# Mutating a nanobody against a DsrE family protein

The target is a DsrE family protein from the PVC group: MKVAIIVISDPQSGGDEAEGRAINALVLAHECKEGGDEVALIFKGAGTRWPERLSRLDHRASALYNSVRDTVRGASRTCAKNFGAAESAVAAGVPLIADTPLAGTEGVLGLRPYLADDWKLVVF

The starting nanobody, numbered sequentially along its chain: QVQLVESGGGLVQPGGSLRLSCAASGFTVSKYVIAWFRQAPGKEREGVSWLFARSDVTTYVDSVKDRFTISRHNANNTVYLQMNMLKPEDTAIYYCAAINPLALGVRARNADYWGQGTQVTVSS

Here is the predicted structure of the unmutated complex.
Amino acid sequence: MKVAIIVISDPQSGGDEAEGRAINALVLAHECKEGGDEVALIFKGAGTRWPERLSRLDHRASALYNSVRDTVRGASRTCAKNFGAAESAVAAGVPLIADTPLAGTEGVLGLRPYLADDWKLVVF
Amino acid sequence: QVQLVESGGGLVQPGGSLRLSCAASGFTVSKYVIAWFRQAPGKEREGVSWLFARSDVTTYVDSVKDRFTISRHNANNTVYLQMNMLKPEDTAIYYCAAINPLALGVRARNADYWGQGTQVTVSS
């Protein structure tokens, strides 16, 4: 099975709700890895702020995140810029992806290629 | 039965090197976060190095960064801690521990399994 897991929830403004969404996204990535699935973990929107938080050793989800770290495909470039997360995502080792042109921007990480290639998409 | 057995401790002069081994049985080391903790006399047990589950992600506390290297050898189900440029303040009992990545933390209290410890003494 091919699963694309997209995290959009905002660690900055979202409190326990956003943290719960991010943890459940990471749990799904873990479940799918254990099952032998192909997993793509993606950060878009305000979710581009997660790589920095999850990379902190003292974040409660750091063990879970680092255990699925190899599934991370990247963070959407324009999203990361718009949410002030571009430098922090790169410092956390997450590439900025701009494979989809969007007029007036530096490009975004597109989701349509995943849909076209029959990935199951789950948004958190 | 789950078991972790440390070895490789001993007496070494300042500037010297040691390699600690953590041999696991009853579980697969790559499925757990394997961490090294140390406890100096009269001090609390402190984390030193982490090797995260199902990935090659590693991290270290600042005081040992660039001197210590953690690695995993899956064929013999063993994790190593290479300790270089040893200092007297590195003197402690070193413990390896296995932390479930779902435990939502990487501290000593999150560990499921512990080794017996191996003494490292750095002195003239």

All structures and binding outcomes here are computational predictions, and none has been measured.

## Mutant 1

The nanobody receives serine in place of Arg54, a CDR2 residue that forms a salt bridge with the target's Glu34. This mutant is expected to be a stronger binder and becomes the parent, the design to be mutated next.

Ser54 hydrogen-bonds to target Lys33 and the backbone of target Ser67, while the binder's Lys31 takes over the salt bridge. The smaller side chain probably helps by adding hydrogen bonds without leaving Glu34 unpaired.

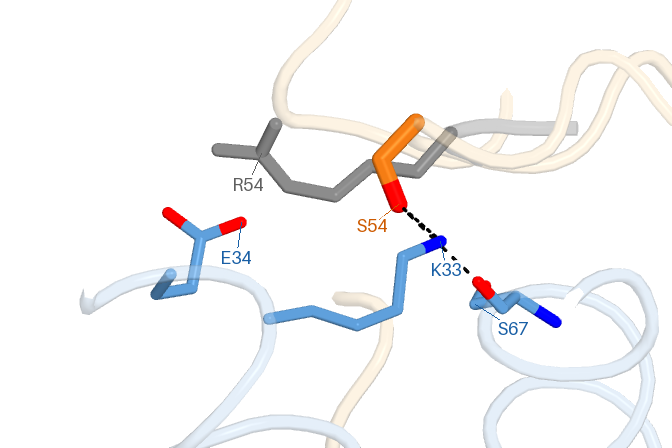
Serine (orange) in place of Arg54 (gray), with target Lys33, Glu34 and Ser67 (blue). Dashes in these pictures mark polar contacts in a single prediction; only those that persist from model to model count as bonds in the text.

## Mutant 2

Valine stands in place of Ala103 in CDR3, where alanine only grazes target Arg60 and Ala63. A weaker binder is expected, so the parent stays.

Valine finds no lasting partner. Binder Ala53 gains a backbone hydrogen bond to target Ser67, but binder Pro101 loses its contact with target His30 and its backbone hydrogen bond to target Leu64. The branched side chain may displace the loop.

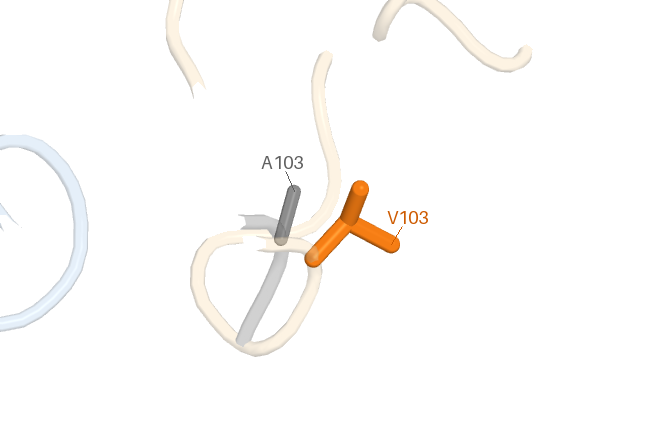
Valine in place of Ala103, with no target residue near enough to draw.

## Mutant 3

This mutant has methionine in place of Phe52 in CDR2, plus isoleucine in place of Asn100 and glutamine in place of Leu104 in CDR3. Phe52 rests against target Ala63 and Asn66, Asn100 grazes Ala63, and Leu104 lies against target Ile23 and Arg60. The combination is expected to be a far weaker binder and is dropped.

No reliable bound arrangement emerges, so contacts cannot explain the result. Losing the aromatic ring is one possible cause.

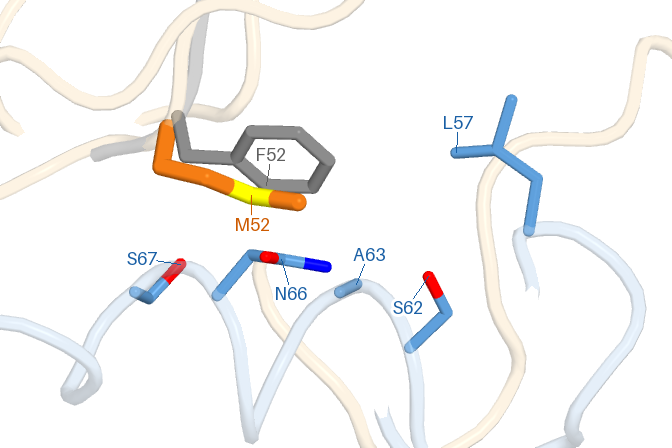
Methionine in place of Phe52, overlaid on the parent's pose, with target Leu57, Ala63 and Asn66.

## Mutant 4

The mutations are arginine in place of Ser30 in CDR1, tyrosine in place of Phe52 and asparagine in place of Leu104. Ser30 has no lasting partner, Phe52 meets target Ala63 and Asn66, and Leu104 meets target Ile23 and Arg60. Binding is expected to be about the same, and the parent is kept.

Arg30 stays unengaged, Tyr52 preserves the ring's contacts, and Asn104 hydrogen-bonds to Arg60. Binder Leu102 reaches target Leu64, while binder Thr59 and Pro101 leave target Leu57 and His30, respectively. These gains and losses may cancel.

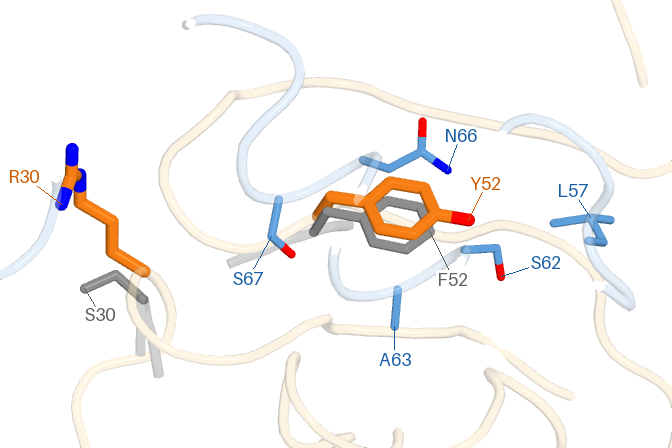
Tyrosine in place of Phe52 and arginine in place of Ser30, with target Ala63, Asn66 and Ser67.

## Mutant 5

The only mutation is leucine in place of Phe52, whose ring covers target Ala63 and Asn66. The mutant is expected to be a much weaker binder, and phenylalanine stays.

The nanobody can no longer be placed with confidence. Since leucine is also hydrophobic, this part of the target helix seems to need the breadth and flatness of an aromatic ring.

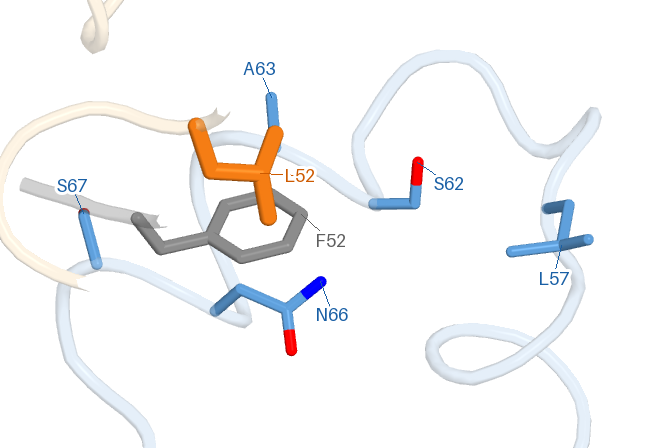
Leucine in place of Phe52, with target Leu57, Ala63 and Asn66.

## Mutant 6

Here the nanobody carries aspartate in place of Val57 in CDR2, with tyrosine in place of Asn100 and arginine in place of Leu102 in CDR3. Val57 contacts target Asn66 and Arg69, Asn100 brushes target Ala63, and Leu102 leans on target His30. A far weaker binder is expected, and the parent stands.

The modelled complex is too uncertain to interpret. Putting charges at two hydrophobic contacts could be costly, because charged groups resist losing their water, but no mutation is isolated.

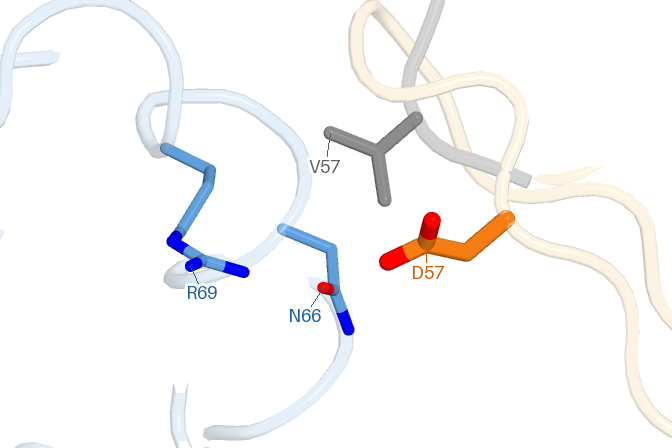
Aspartate in place of Val57, with target Asn66 and Arg69.

## Mutant 7

Aspartate comes in place of Ser54, phenylalanine in place of Leu102 and valine in place of Leu104. Ser54 hydrogen-bonds to target Lys33 and Ser67, Leu102 touches target His30, and Leu104 touches target Ile23 and Arg60. Expected to be a weaker binder, this mutant is set aside.

Phe102 reaches both His30 and target Leu64, Val104 keeps only Arg60, and binder Pro101 leaves His30. Asp54 loses serine's hydrogen bonds and sits near target Glu34, so repulsion between negative charges plausibly contributes.

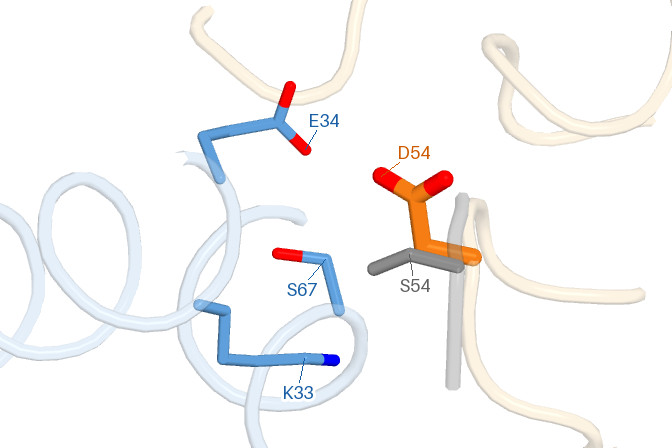
Aspartate in place of Ser54, with target Lys33, Glu34 and Ser67.

## Mutant 8

This mutant combines isoleucine in place of Thr59 in CDR2, serine in place of Asn100 and asparagine in place of Leu104. Thr59 rests on target Leu57, Asn100 skims target Ala63, and Leu104 contacts target Ile23 and Arg60. The result is expected to be a stronger binder, and all three mutations enter the parent.

Ile59 keeps the Leu57 contact, Ser100 still skims Ala63, and Asn104 lies against Arg60 and hydrogen-bonds to it. Isoleucine may suit the nonpolar leucine better than threonine does, though the credit cannot be divided.

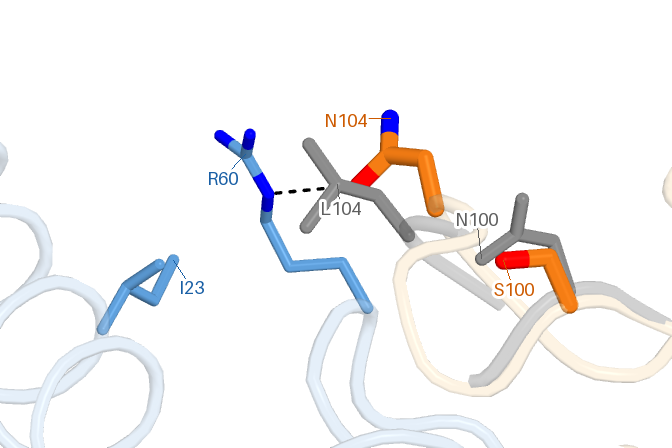
Asparagine in place of Leu104 and serine in place of Asn100, with target Ile23 and Arg60.

## Mutant 9

The nanobody takes arginine in place of Lys31 in CDR1, arginine in place of Ser55 in CDR2 and lysine in place of Asn104. Lys31 pairs with target Glu34, and Asn104 bonds to target Arg60. Ser55 hydrogen-bonds to the target's Asn66 backbone and nestles against its Ser67 and Asp70. A much weaker binder is expected, so none is kept.

Arg31 preserves the salt bridge, but Arg55 has no lasting contact and Lys104 brings positive charge near Arg60. Binder Ala53, Ser54 and Pro101 settle against Ser67, while Ser54 loses its hydrogen bonds. Repulsion and lost hydrogen bonding may both matter.

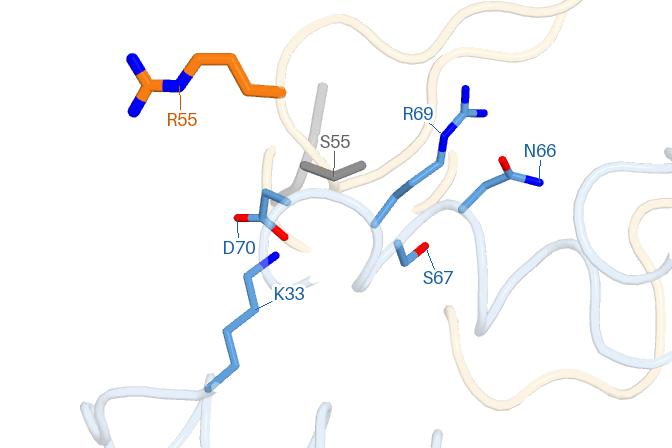
Arginine in place of Ser55, with target Asn66, Ser67 and Asp70.

## Mutant 10

The mutations are alanine in place of Phe52, asparagine in place of Ser54 and tyrosine in place of Ile99. Phe52 covers target Ala63 and Asn66, Ser54 bonds to target Lys33 and Ser67, and Ile99 in CDR3 has no regular partner. This mutant is expected to be a far weaker binder, leaving the parent unchanged.

No dependable complex is predicted. Removing the ring could be enough, judging by mutant 5, although the other mutations may contribute.

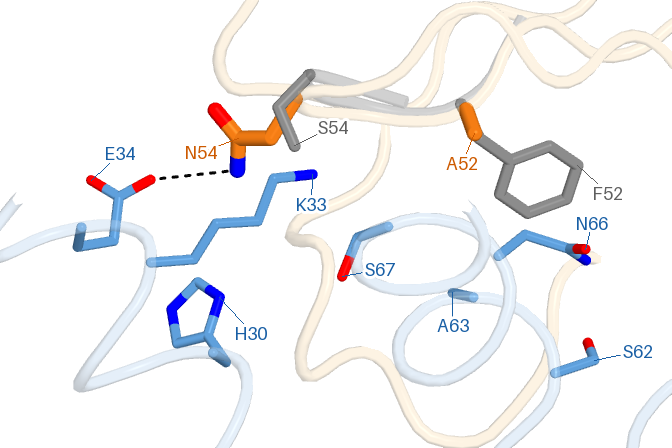
Alanine in place of Phe52 and asparagine in place of Ser54, with target Lys33, Ala63, Asn66 and Ser67.

## Mutant 11

Aspartate appears in place of Ser54, with phenylalanine in place of Pro101 and methionine in place of Val106 in CDR3. Ser54 bonds to target Lys33 and Ser67, Pro101 shares a backbone hydrogen bond with target Leu64, and Val106 sits against target Leu57 and Ala63. The expectation is a much weaker binder, and the parent is retained.

The nanobody's placement is uncertain, so any reason is tentative. Aspartate may repel target Glu34, and replacing the rigid proline may loosen CDR3.

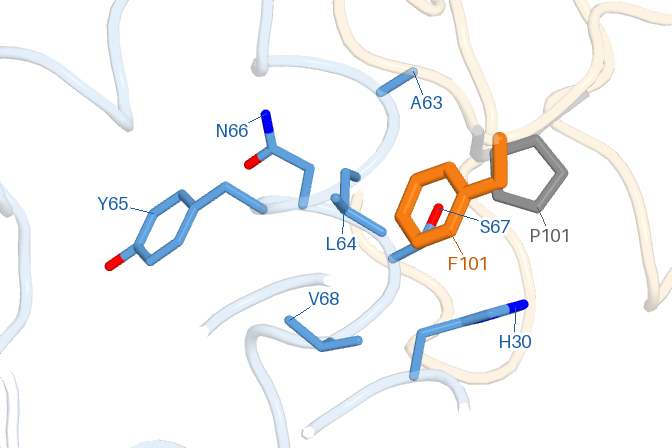
Phenylalanine in place of Pro101, overlaid on the parent's pose, with target His30, Ala63, Leu64 and Ser67.

## Mutant 12

This mutant has arginine in place of Ser30, tyrosine in place of Phe52 and glycine in place of Ala53 in CDR2. Ser30 is unengaged, Phe52 meets target Ala63 and Asn66, and Ala53 just brushes target Ser67. It is expected to be a stronger binder and becomes the parent.

Arg30 and Gly53 make no lasting contacts, while Tyr52 adds Ser67 to the ring's partners. Binder Ser54 now bonds to target Lys33 through its own backbone, binder Leu102 shifts from target His30 to Leu64, and binder Asn104 loses its hydrogen bond to target Arg60. Arg30 and Tyr52 also occur in the neutral mutant 4, so glycine may help the ring settle, but the different backgrounds leave this unproven.

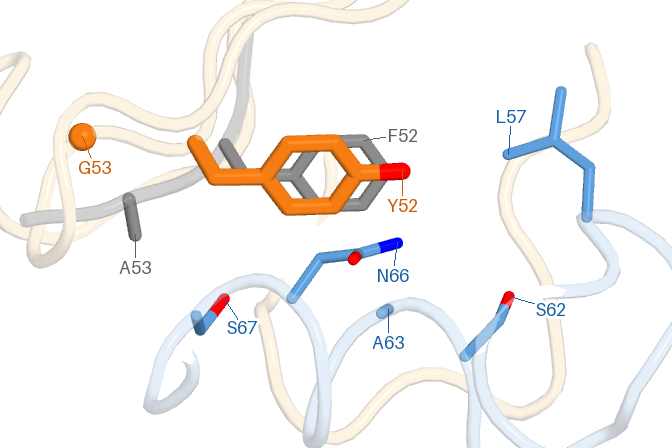
Tyrosine in place of Phe52 and glycine in place of Ala53, with target Ala63, Asn66 and Ser67.

## Mutant 13

The nanobody receives aspartate in place of Ser55, glycine in place of Ser100 and aspartate in place of Asn104. Ser55 engages target Asn66, Ser67 and Asp70, Ser100 grazes target Ala63, and Asn104 lightly touches target His59 and Arg60. A far weaker binder is expected, and the mutations are discarded.

There is no trustworthy arrangement from which to read contacts. Repulsion between Asp55 and the target's Asp70 is one possibility, and a floppier CDR3 is another.

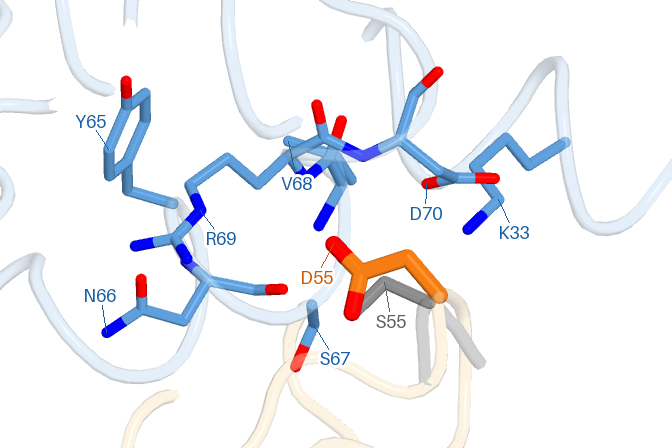
Aspartate in place of Ser55, overlaid on the parent's pose, with target Asn66, Ser67 and Asp70.

## Mutant 14

Isoleucine stands in place of Val106, which touches target Leu57 and Ala63. This mutant is expected to be a much weaker binder, so valine stays.

Ile106 keeps only Ala63, and the binder's Trp50 also loses Leu57. One extra methylene group apparently disrupts a closely fitted hydrophobic cluster.

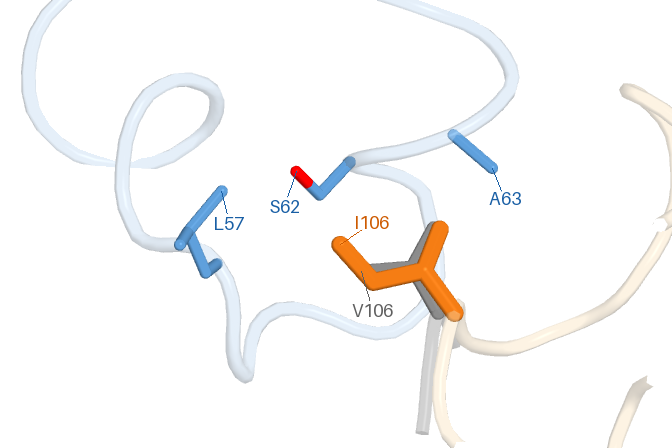
Isoleucine in place of Val106, with target Leu57, Ser62 and Ala63.

## Mutant 15

The current parent receives valine in place of Ala103, which lightly touches target Arg60 and Ala63. A far weaker binder is expected, and alanine is kept.

Val103 grazes only Ala63. Binder Lys31 loses its salt bridge to target Glu34, and binder Tyr52 and Leu102 leave target Ser67 and Leu64, respectively. As in mutant 2, losses elsewhere suggest that bulk here shifts the wider interface.

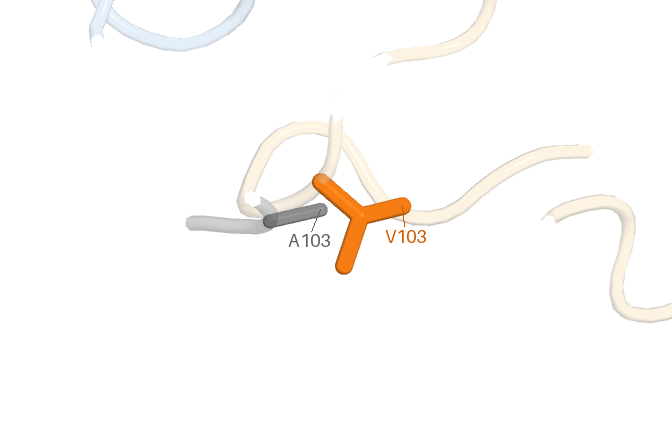
Valine in place of Ala103, with no target residue close enough to show.

## What this target wants from a binder

The best design is mutant 12, expected to be a far stronger binder than the starting nanobody: QVQLVESGGGLVQPGGSLRLSCAASGFTVRKYVIAWFRQAPGKEREGVSWLYGSSDVTIYVDSVKDRFTISRHNANNTVYLQMNMLKPEDTAIYYCAAISPLANGVRARNADYWGQGTQVTVSS

It carries Arg30, Tyr52, Gly53, Ser54, Ile59, Ser100 and Asn104, and its interface is predicted with confidence.

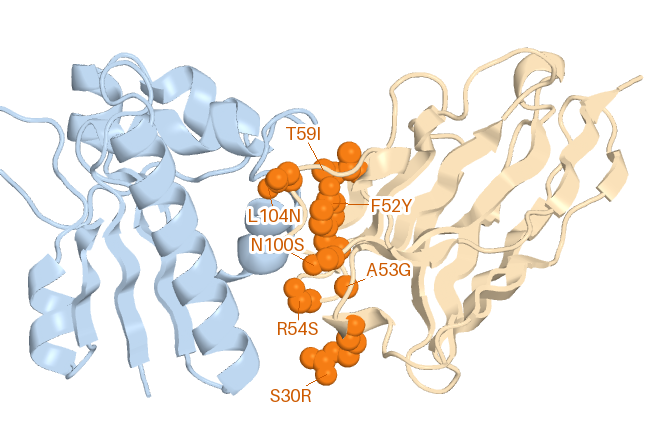
The final complex, with the target pale blue, the binder pale orange and side chains that differ from the start as orange spheres.

The predictions favor an aromatic ring at binder position 52, lying against the target helix at Ala63 and Asn66. Around target Leu57, they favor a snug hydrophobic group of binder Trp50, Ile59 and Val106. Binder Val57 rests against target Asn66 and Arg69, while binder Pro101 and Leu102 hold target Leu64 through a backbone hydrogen bond and nonpolar contact.

Near target Lys33, Ser67 and Asp70, small hydrogen-bonding serines are favored at binder positions 54 and 55, with binder Lys31 supplying the positive charge for target Glu34.

Single mutations argue against removing the ring at binder position 52 or enlarging Ala103 or Val106. Combined mutations suggest, less firmly, avoiding aspartate at 54, charged residues at 55 and a positive charge at 104 beside the target's Arg60.